Engineer: The target is a hemerythrin-like domain-containing protein from Mortierellaceae, with this sequence: MNNFHKAYYDHLVAIHNRLRYELRHCLHTLPNCSQQSSLRSTLHKVLQFSSHLQGHHDLEEAIIFPAFAKVTDISHWSHSHEELHSTLDKVRMLARDGLDQKVEDFTENKSKLVEELQNLSDIVLPHLTDEEVLSHPSETIKLWPTEKDMRRAFPWM

The starting minibinder is: MSKVEQGQLVVKKLAEESPGMTDAEVEAERAKLQRLVAQAEGEVAAMPESDDDDMLFQDDVAFLKDQASYVIYKVVTARNQ

Co-folded model of the target and the binder:
């Protein structure tokens, strides 16, 4: 039977590791797309990643951040989410536009999309680590000393 | 269809169709979604502790759990105004 402090952390790490994997995969494959089918496949992967990241951020802002904010300062997490917003919108826009373009006509916008994904990575990856540091059981036990206290703070989880 | 895929369909139905559903219909879908999440979590727990070969499946289950928590939160709060 898992303690809730550990279960919460393990769940967060699982989500974050999938996001890291998806982002790395997009950054690796997108620059190397030379055929129409591989471009379309990769653009769908970019959109899937963007959707997963947005959904994770939405959950955090609605449920996670309010619970942490009652017991500690998490303003730097909120700032990281704010910084990501416009870059993520650009990523989605460029990827969606690319689904309607031939590979030879997408060369310049592909370079822009790679650049925006790299910008996103530079903000997202340190942010994920910052969340994991404070969310570690050795830290959350200080915020919620018992399993019952922490479960009460996260009733939707 | 996997438990994760079935769960994702329920998440989509709740997110998109819940305004037109009765309270009983919403409750049935919520209960179904929670069962699917529990079943998927049981499949993860049955995997060997030291074997990480199915890390992508564990990740998929974690994403489903988050999606389920968020959609249930949104639907419940919207109807309890």
């Amino acid at each position: 039977m898992n303690n809730f402090h550990k279960a919460y952390y393990d769940h967060l790490v699982a989500i974050h590791n999938r996001l890291r994997y998806e982002l790395r995969h997009c950054l690796h494959t997108l620059p190397n797309c030379s055929q129409q089918s591989s471009l379309r496949s990769t653009l769908h992967k970019v959109l899937q990643f963007s959707s997963h990241l947005q959904g994770h951020h939405d959950l955090e802002e609605a449920i996670i951040f309010p619970a942490f904010a009652k017991v500690t300062d998490i303003s730097h997490w909120s700032h990281s989410h704010e910084e990501l917003h416009s870059t993520l919108d650009k990523v989605r826009m460029l990827a969606r536009d690319g689904l309607d373009q031939k590979v030879e006509d997408f060369t310049e916008n592909k370079s822009k999309l790679v650049e925006e994904l790299q910008n996103l990575s530079d903000i997202v990856l340190p942010h994920l680590t910052d969340e994991e540091v404070l969310s570690h059981p050795s830290e959350t036990i200080k915020l919620w000393p018992t399993e019952k206290d922490m479960r009460r703070a996260f009733p939707w989880m | 269809m996997s438990k994760v895929e079935q769960g994702q369909l329920v998440v989509k139905k709740l997110a998109e169709e819940s305004p037109g559903m009765t309270d009983a219909e919403v409750e049935a879908e919520r209960a179904k979604l929670q069962r699917l999440v529990a079943q998927a979590e049981g499949e993860v727990a049955a995997m060997p502790e030291s074997d990480d070969d199915d890390m992508l499946f564990q990740d998929d289950v974690a994403f489903l759990k988050d999606q389920a928590s968020y959609v249930i939160y949104k639907v419940v709060t919207a109807r309890n105004q």

Every structure and outcome here comes from computation, not from measurement.

Taking that minibinder as the template, what does D66M do?

Analyst: It gives a poorer predicted binder. D66, in the binder's third helix, hydrogen bonds to target H11 and rests against target I15 and L59. With methionine the model finds no reliable placement, so losing the polar bond is a plausible cause, but the new contacts are unknown.

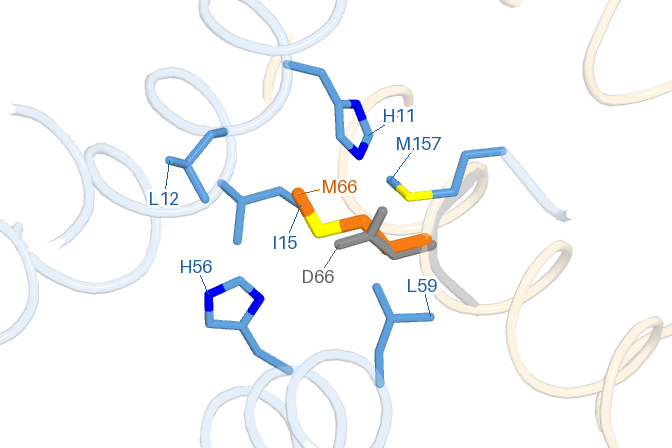
D66M laid onto the template's pose near target H11, I15 and L59, with the old side chain gray, the new one orange and target residues blue. Each close-up shows one of several predicted models, with close polar atoms joined by dashes; a bond that most other predictions lack is treated as absent in the text.

Engineer: What about D59N, earlier in the same helix?

Analyst: The change is predicted to be tolerated, with no gain, so the template stays. Aspartate and asparagine both lie against target R18, which suggests that a negative charge here is dispensable.

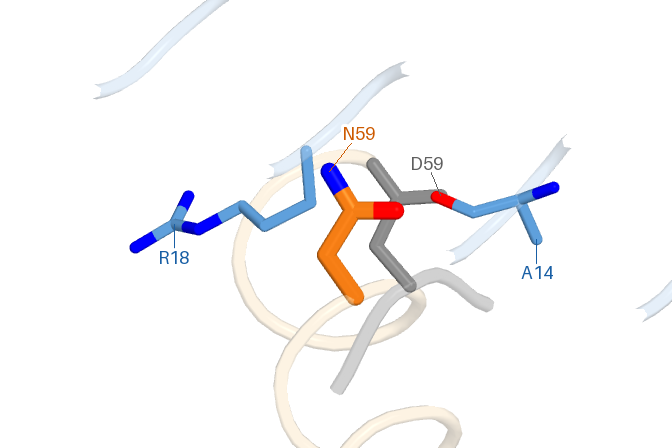
D59N beside target A14 and R18.

Engineer: And adding a hydroxyl with F63Y?

Analyst: Predicted binding is about the same. Phenylalanine contacts target I15, R18, L19 and H52. Tyrosine gives up L19 and hydrogen bonds to target E22, while binder D66 gains a bond to target H56. The added bonds bring no net benefit, and F63 stays.

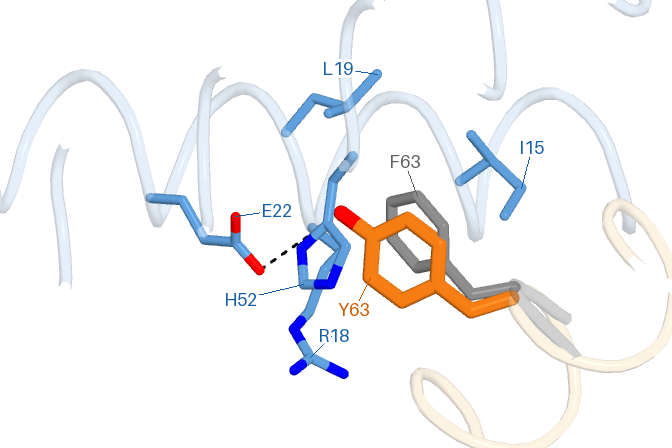
F63Y among target I15, R18, L19, E22 and H52.

Engineer: How does D66F fare?

Analyst: This variant is less likely to bind, by the model. Phenylalanine cannot reproduce the aspartate's hydrogen bond to target H11, and its bulk may be hard to accommodate. The complex is too uncertain to show where the ring goes.

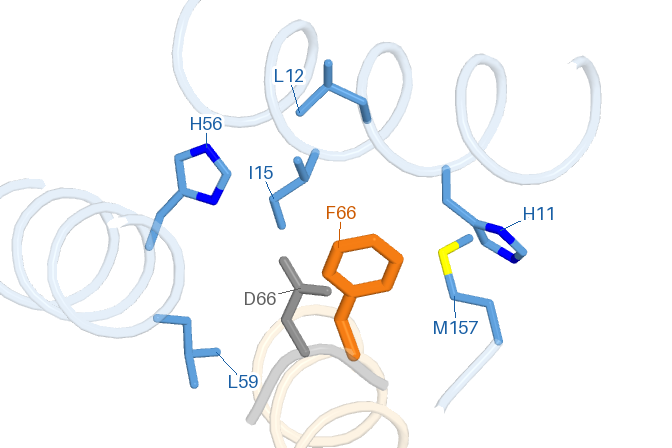
D66F near target H11, I15, H56 and L59.

Engineer: What happens with Y73V, further along the helix?

Analyst: It is predicted to bind more weakly. The tyrosine spans target A62, I63 and W156, and valine is probably too short to cover that nonpolar surface. No dependable arrangement emerges for the variant to confirm this.

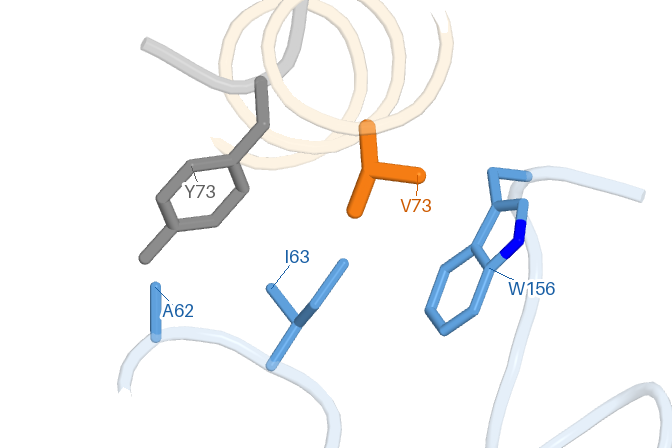
Y73V facing target A62, I63 and W156.

Engineer: And S69I, one turn back?

Analyst: This is a far better predicted binder, and it becomes the template. Serine hydrogen bonds to the backbone of target W156. Isoleucine trades that bond for contact with target L59, on a helix, and W156 and M157, on a loop. A hydrophobic side chain likely suits these greasy neighbors much better than a small polar one. Elsewhere, binder T77 reaches W156, and binder D66 gains a hydrogen bond to target H56 while fitting less closely against target H11.

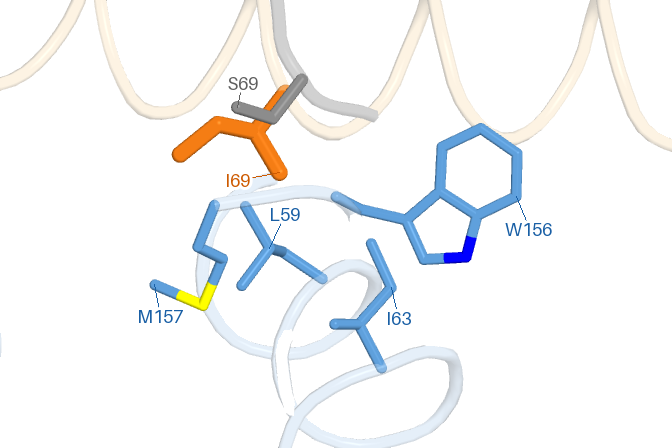
S69I among target L59, I63, W156 and M157.

Engineer: With I69 in the binder, what does D66M do?

Analyst: The change is computed to be unfavorable. Aspartate hydrogen bonds to target H11 and H56, whereas methionine only leans on target I15 and H56. The backbone of binder A62 picks up a bond to H11, but that apparently cannot replace a carboxylate engaging the histidines.

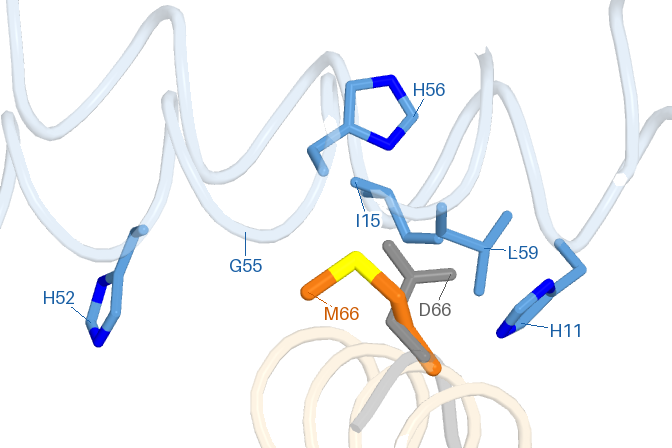
D66M near target H11, I15, H56 and L59.

Engineer: What about A62M in the binder?

Analyst: It is predicted to be neutral and is not kept. Alanine touches target A14 and I15, and methionine also reaches target H11. Meanwhile binder K65 leaves H11 and binder D66 loses its bond to target H56, so gains and losses may cancel.

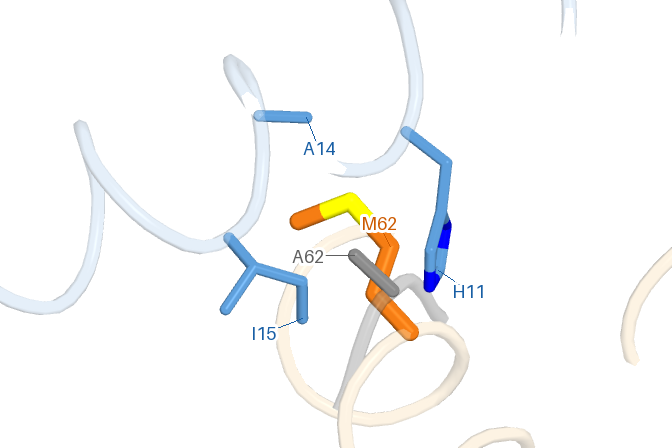
Binder A62M beside target H11, A14 and I15.

Engineer: And replacing a ring with Y70M?

Analyst: By the model, binding is about as likely as before, and tyrosine stays. Both side chains lie along target D58 and L59, so this surface does not seem to require an aromatic ring.

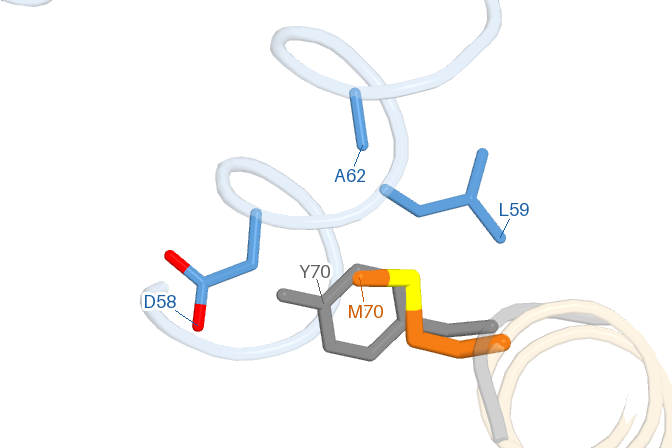
Y70M against target D58, L59 and A62.

Engineer: What comes of F63I?

Analyst: The variant is predicted to bind far more tightly and is the new template. Isoleucine keeps the contacts with target I15, R18 and H52 and drops the one with L19. Binder D66 settles against target H56, and the salt bridge to R18 passes from binder D59 to D60. A compact, branched side chain may let the helix seat better than a ring does.

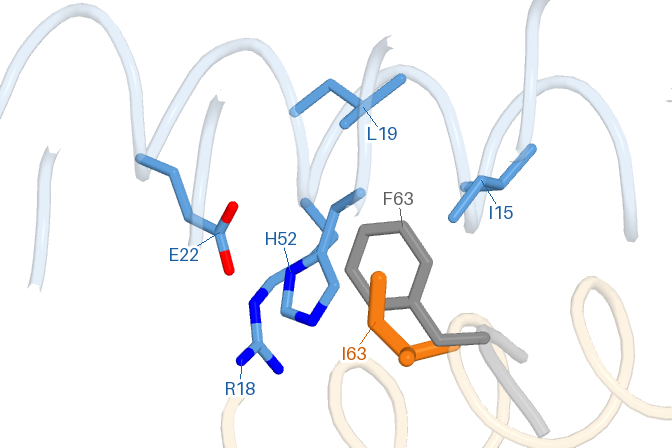
F63I among target I15, R18, L19 and H52.

Engineer: How about Y73I?

Analyst: It is predicted to be severely damaging. Isoleucine still meets target I63 and W156 but no longer reaches target A62. Binder I69 also loses touch with W156, although binder R30 gains it. Together with the valine variant, this suggests that the site needs the reach and broad face of the tyrosine.

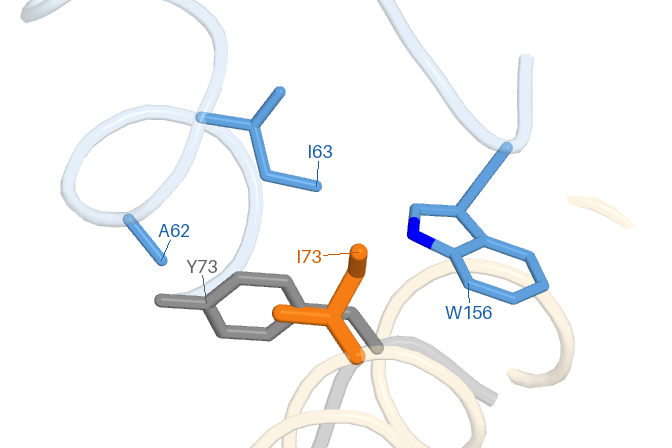
Y73I facing target A62, I63 and W156.

Engineer: What does I63Y do in the binder?

Analyst: It makes a poorer predicted binder. Tyrosine keeps the isoleucine's partners, adds target L19 and E22, and hydrogen bonds to E22. Those contacts alone do not explain the decline, though a ring may fit less comfortably here, as the phenylalanine comparison also implies.

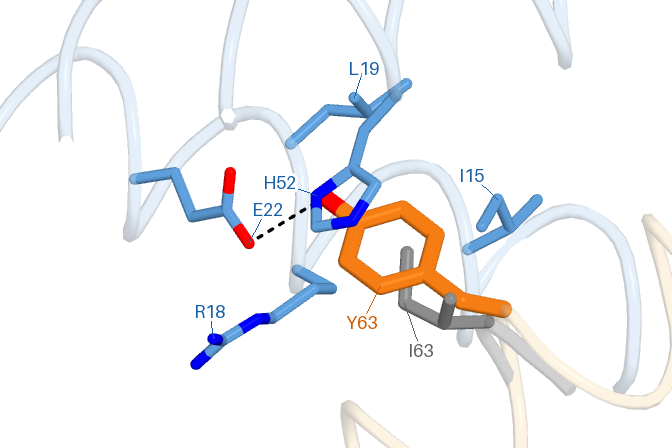
Binder I63Y among target I15, R18, L19, E22 and H52.

Engineer: And binder A62F?

Analyst: The computed effect is neutral, so alanine remains. The ring touches target A14 but loses I15, as does binder I63. New contacts form elsewhere, including binder F57 with target N17 and a backbone hydrogen bond from binder Q58 to target R18. The interface seems to rearrange without improving.

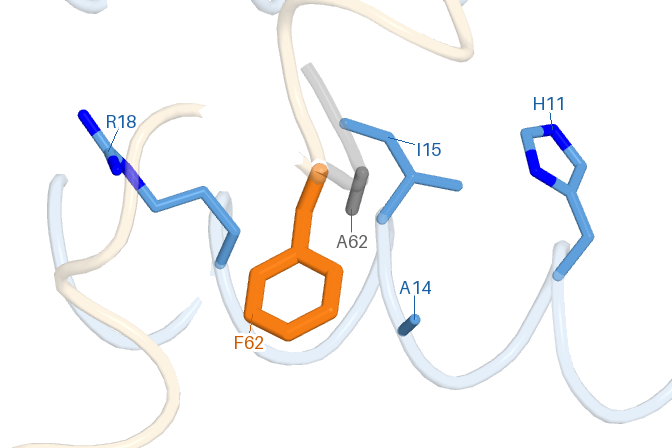
Binder A62F near target H11, A14, I15 and R18.

Engineer: What about removing a hydroxyl with Y70F?

Analyst: That is predicted to be tolerated, without displacing the template. Phenylalanine retains target D58 and L59 and adds target A62, while binder L56 meets target Y21. With tyrosine, methionine and phenylalanine behaving alike, the hydroxyl appears unimportant.

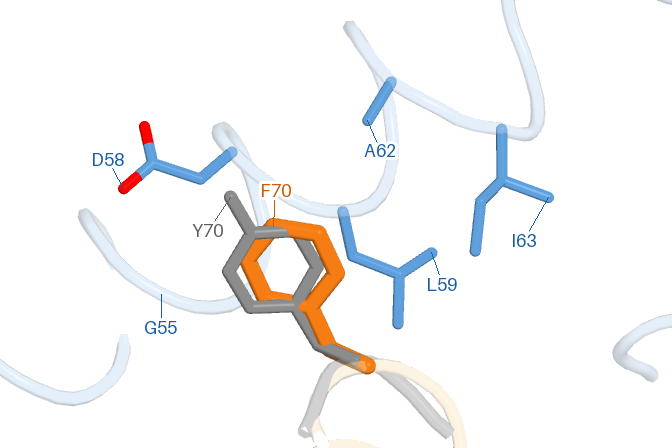
Y70F against target D58, L59 and A62.

Engineer: How does D59G turn out?

Analyst: It is computed to be favorable and is carried forward. Aspartate lies against target R18, while glycine hardly grazes it. The backbone of binder L56 now hydrogen bonds to R18, and L56 also contacts target Y21. Glycine usually costs helix stability, but here removing the side chain may clear the arginine's path to the backbone, something the similarly sized asparagine would not do.

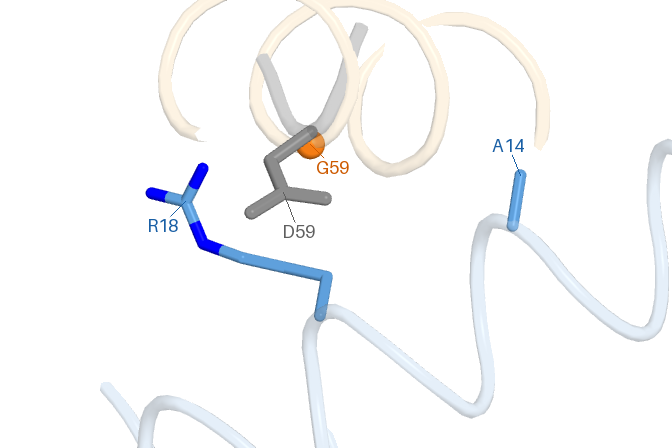
D59G beside target A14 and R18.

Engineer: And Q58K, next door?

Analyst: Predicted binding is essentially unchanged, and glutamine stays. Either side chain only brushes target A14, as expected at the rim of an interface. Binder I69 loses its contact with target W156 at no evident cost.

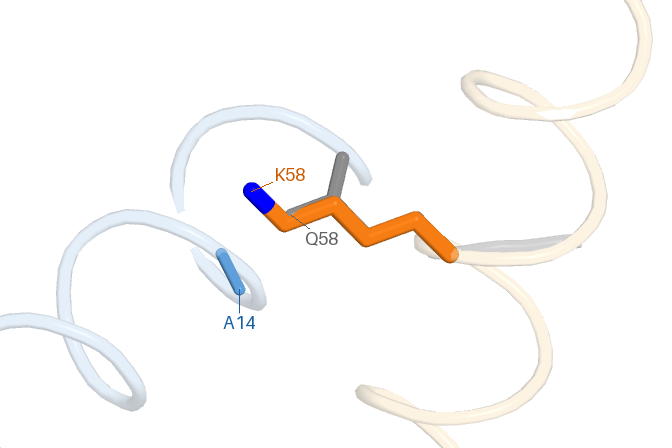
Q58K near target A14.

Engineer: With G59 in the binder, what does I63Y do?

Analyst: The variant is predicted to bind more weakly, so isoleucine is retained. Tyrosine again adds target L19 and a hydrogen bond to target E22. Binder L56 gains contact with target R18, and binder D66 shifts its close contact from target H56 to L59. The ring may disturb the neighboring fit, although the contacts do not settle the cause.

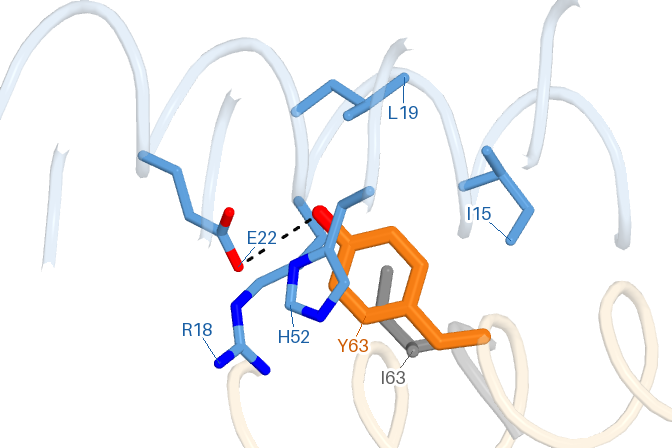
Binder I63Y with target I15, R18, L19, E22 and H52.

Engineer: Which variant ranks best overall?

Analyst: The one combining D59G, F63I and S69I. It is a far better predicted binder than the start, and its interface is modelled with confidence. Its sequence is: MSKVEQGQLVVKKLAEESPGMTDAEVEAERAKLQRLVAQAEGEVAAMPESDDDDMLFQGDVAILKDQAIYVIYKVVTARNQ

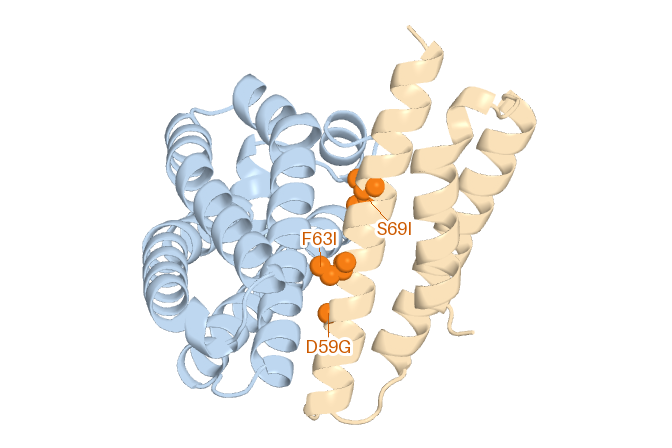
The whole final complex, with the target pale blue, the binder pale orange and the changes D59G, F63I and S69I as orange spheres.

Engineer: What does this target want from a binder?

Analyst: The predictions favor a helix presenting hydrophobic side chains on either side of a polar anchor. That anchor is binder D66, hydrogen bonded to target H11 and H56. Isoleucine suits binder position 63, against target I15, R18 and H52, and position 69, against target L59, W156 and M157. Position 73 favors the large tyrosine ring across target A62, I63 and W156, with binder I72, V76 and T77 also gathered around that tryptophan. Glycine is preferred at binder position 59, with target R18 held by the binder's L56 backbone and a salt bridge from D60.

Binder positions 58, 62 and 70 accept the replacements tried without gain. The predictions disfavor methionine or phenylalanine at 66, shorter branched residues at 73, serine at 69 and aromatic rings at 63, even when the ring brings an extra hydrogen bond.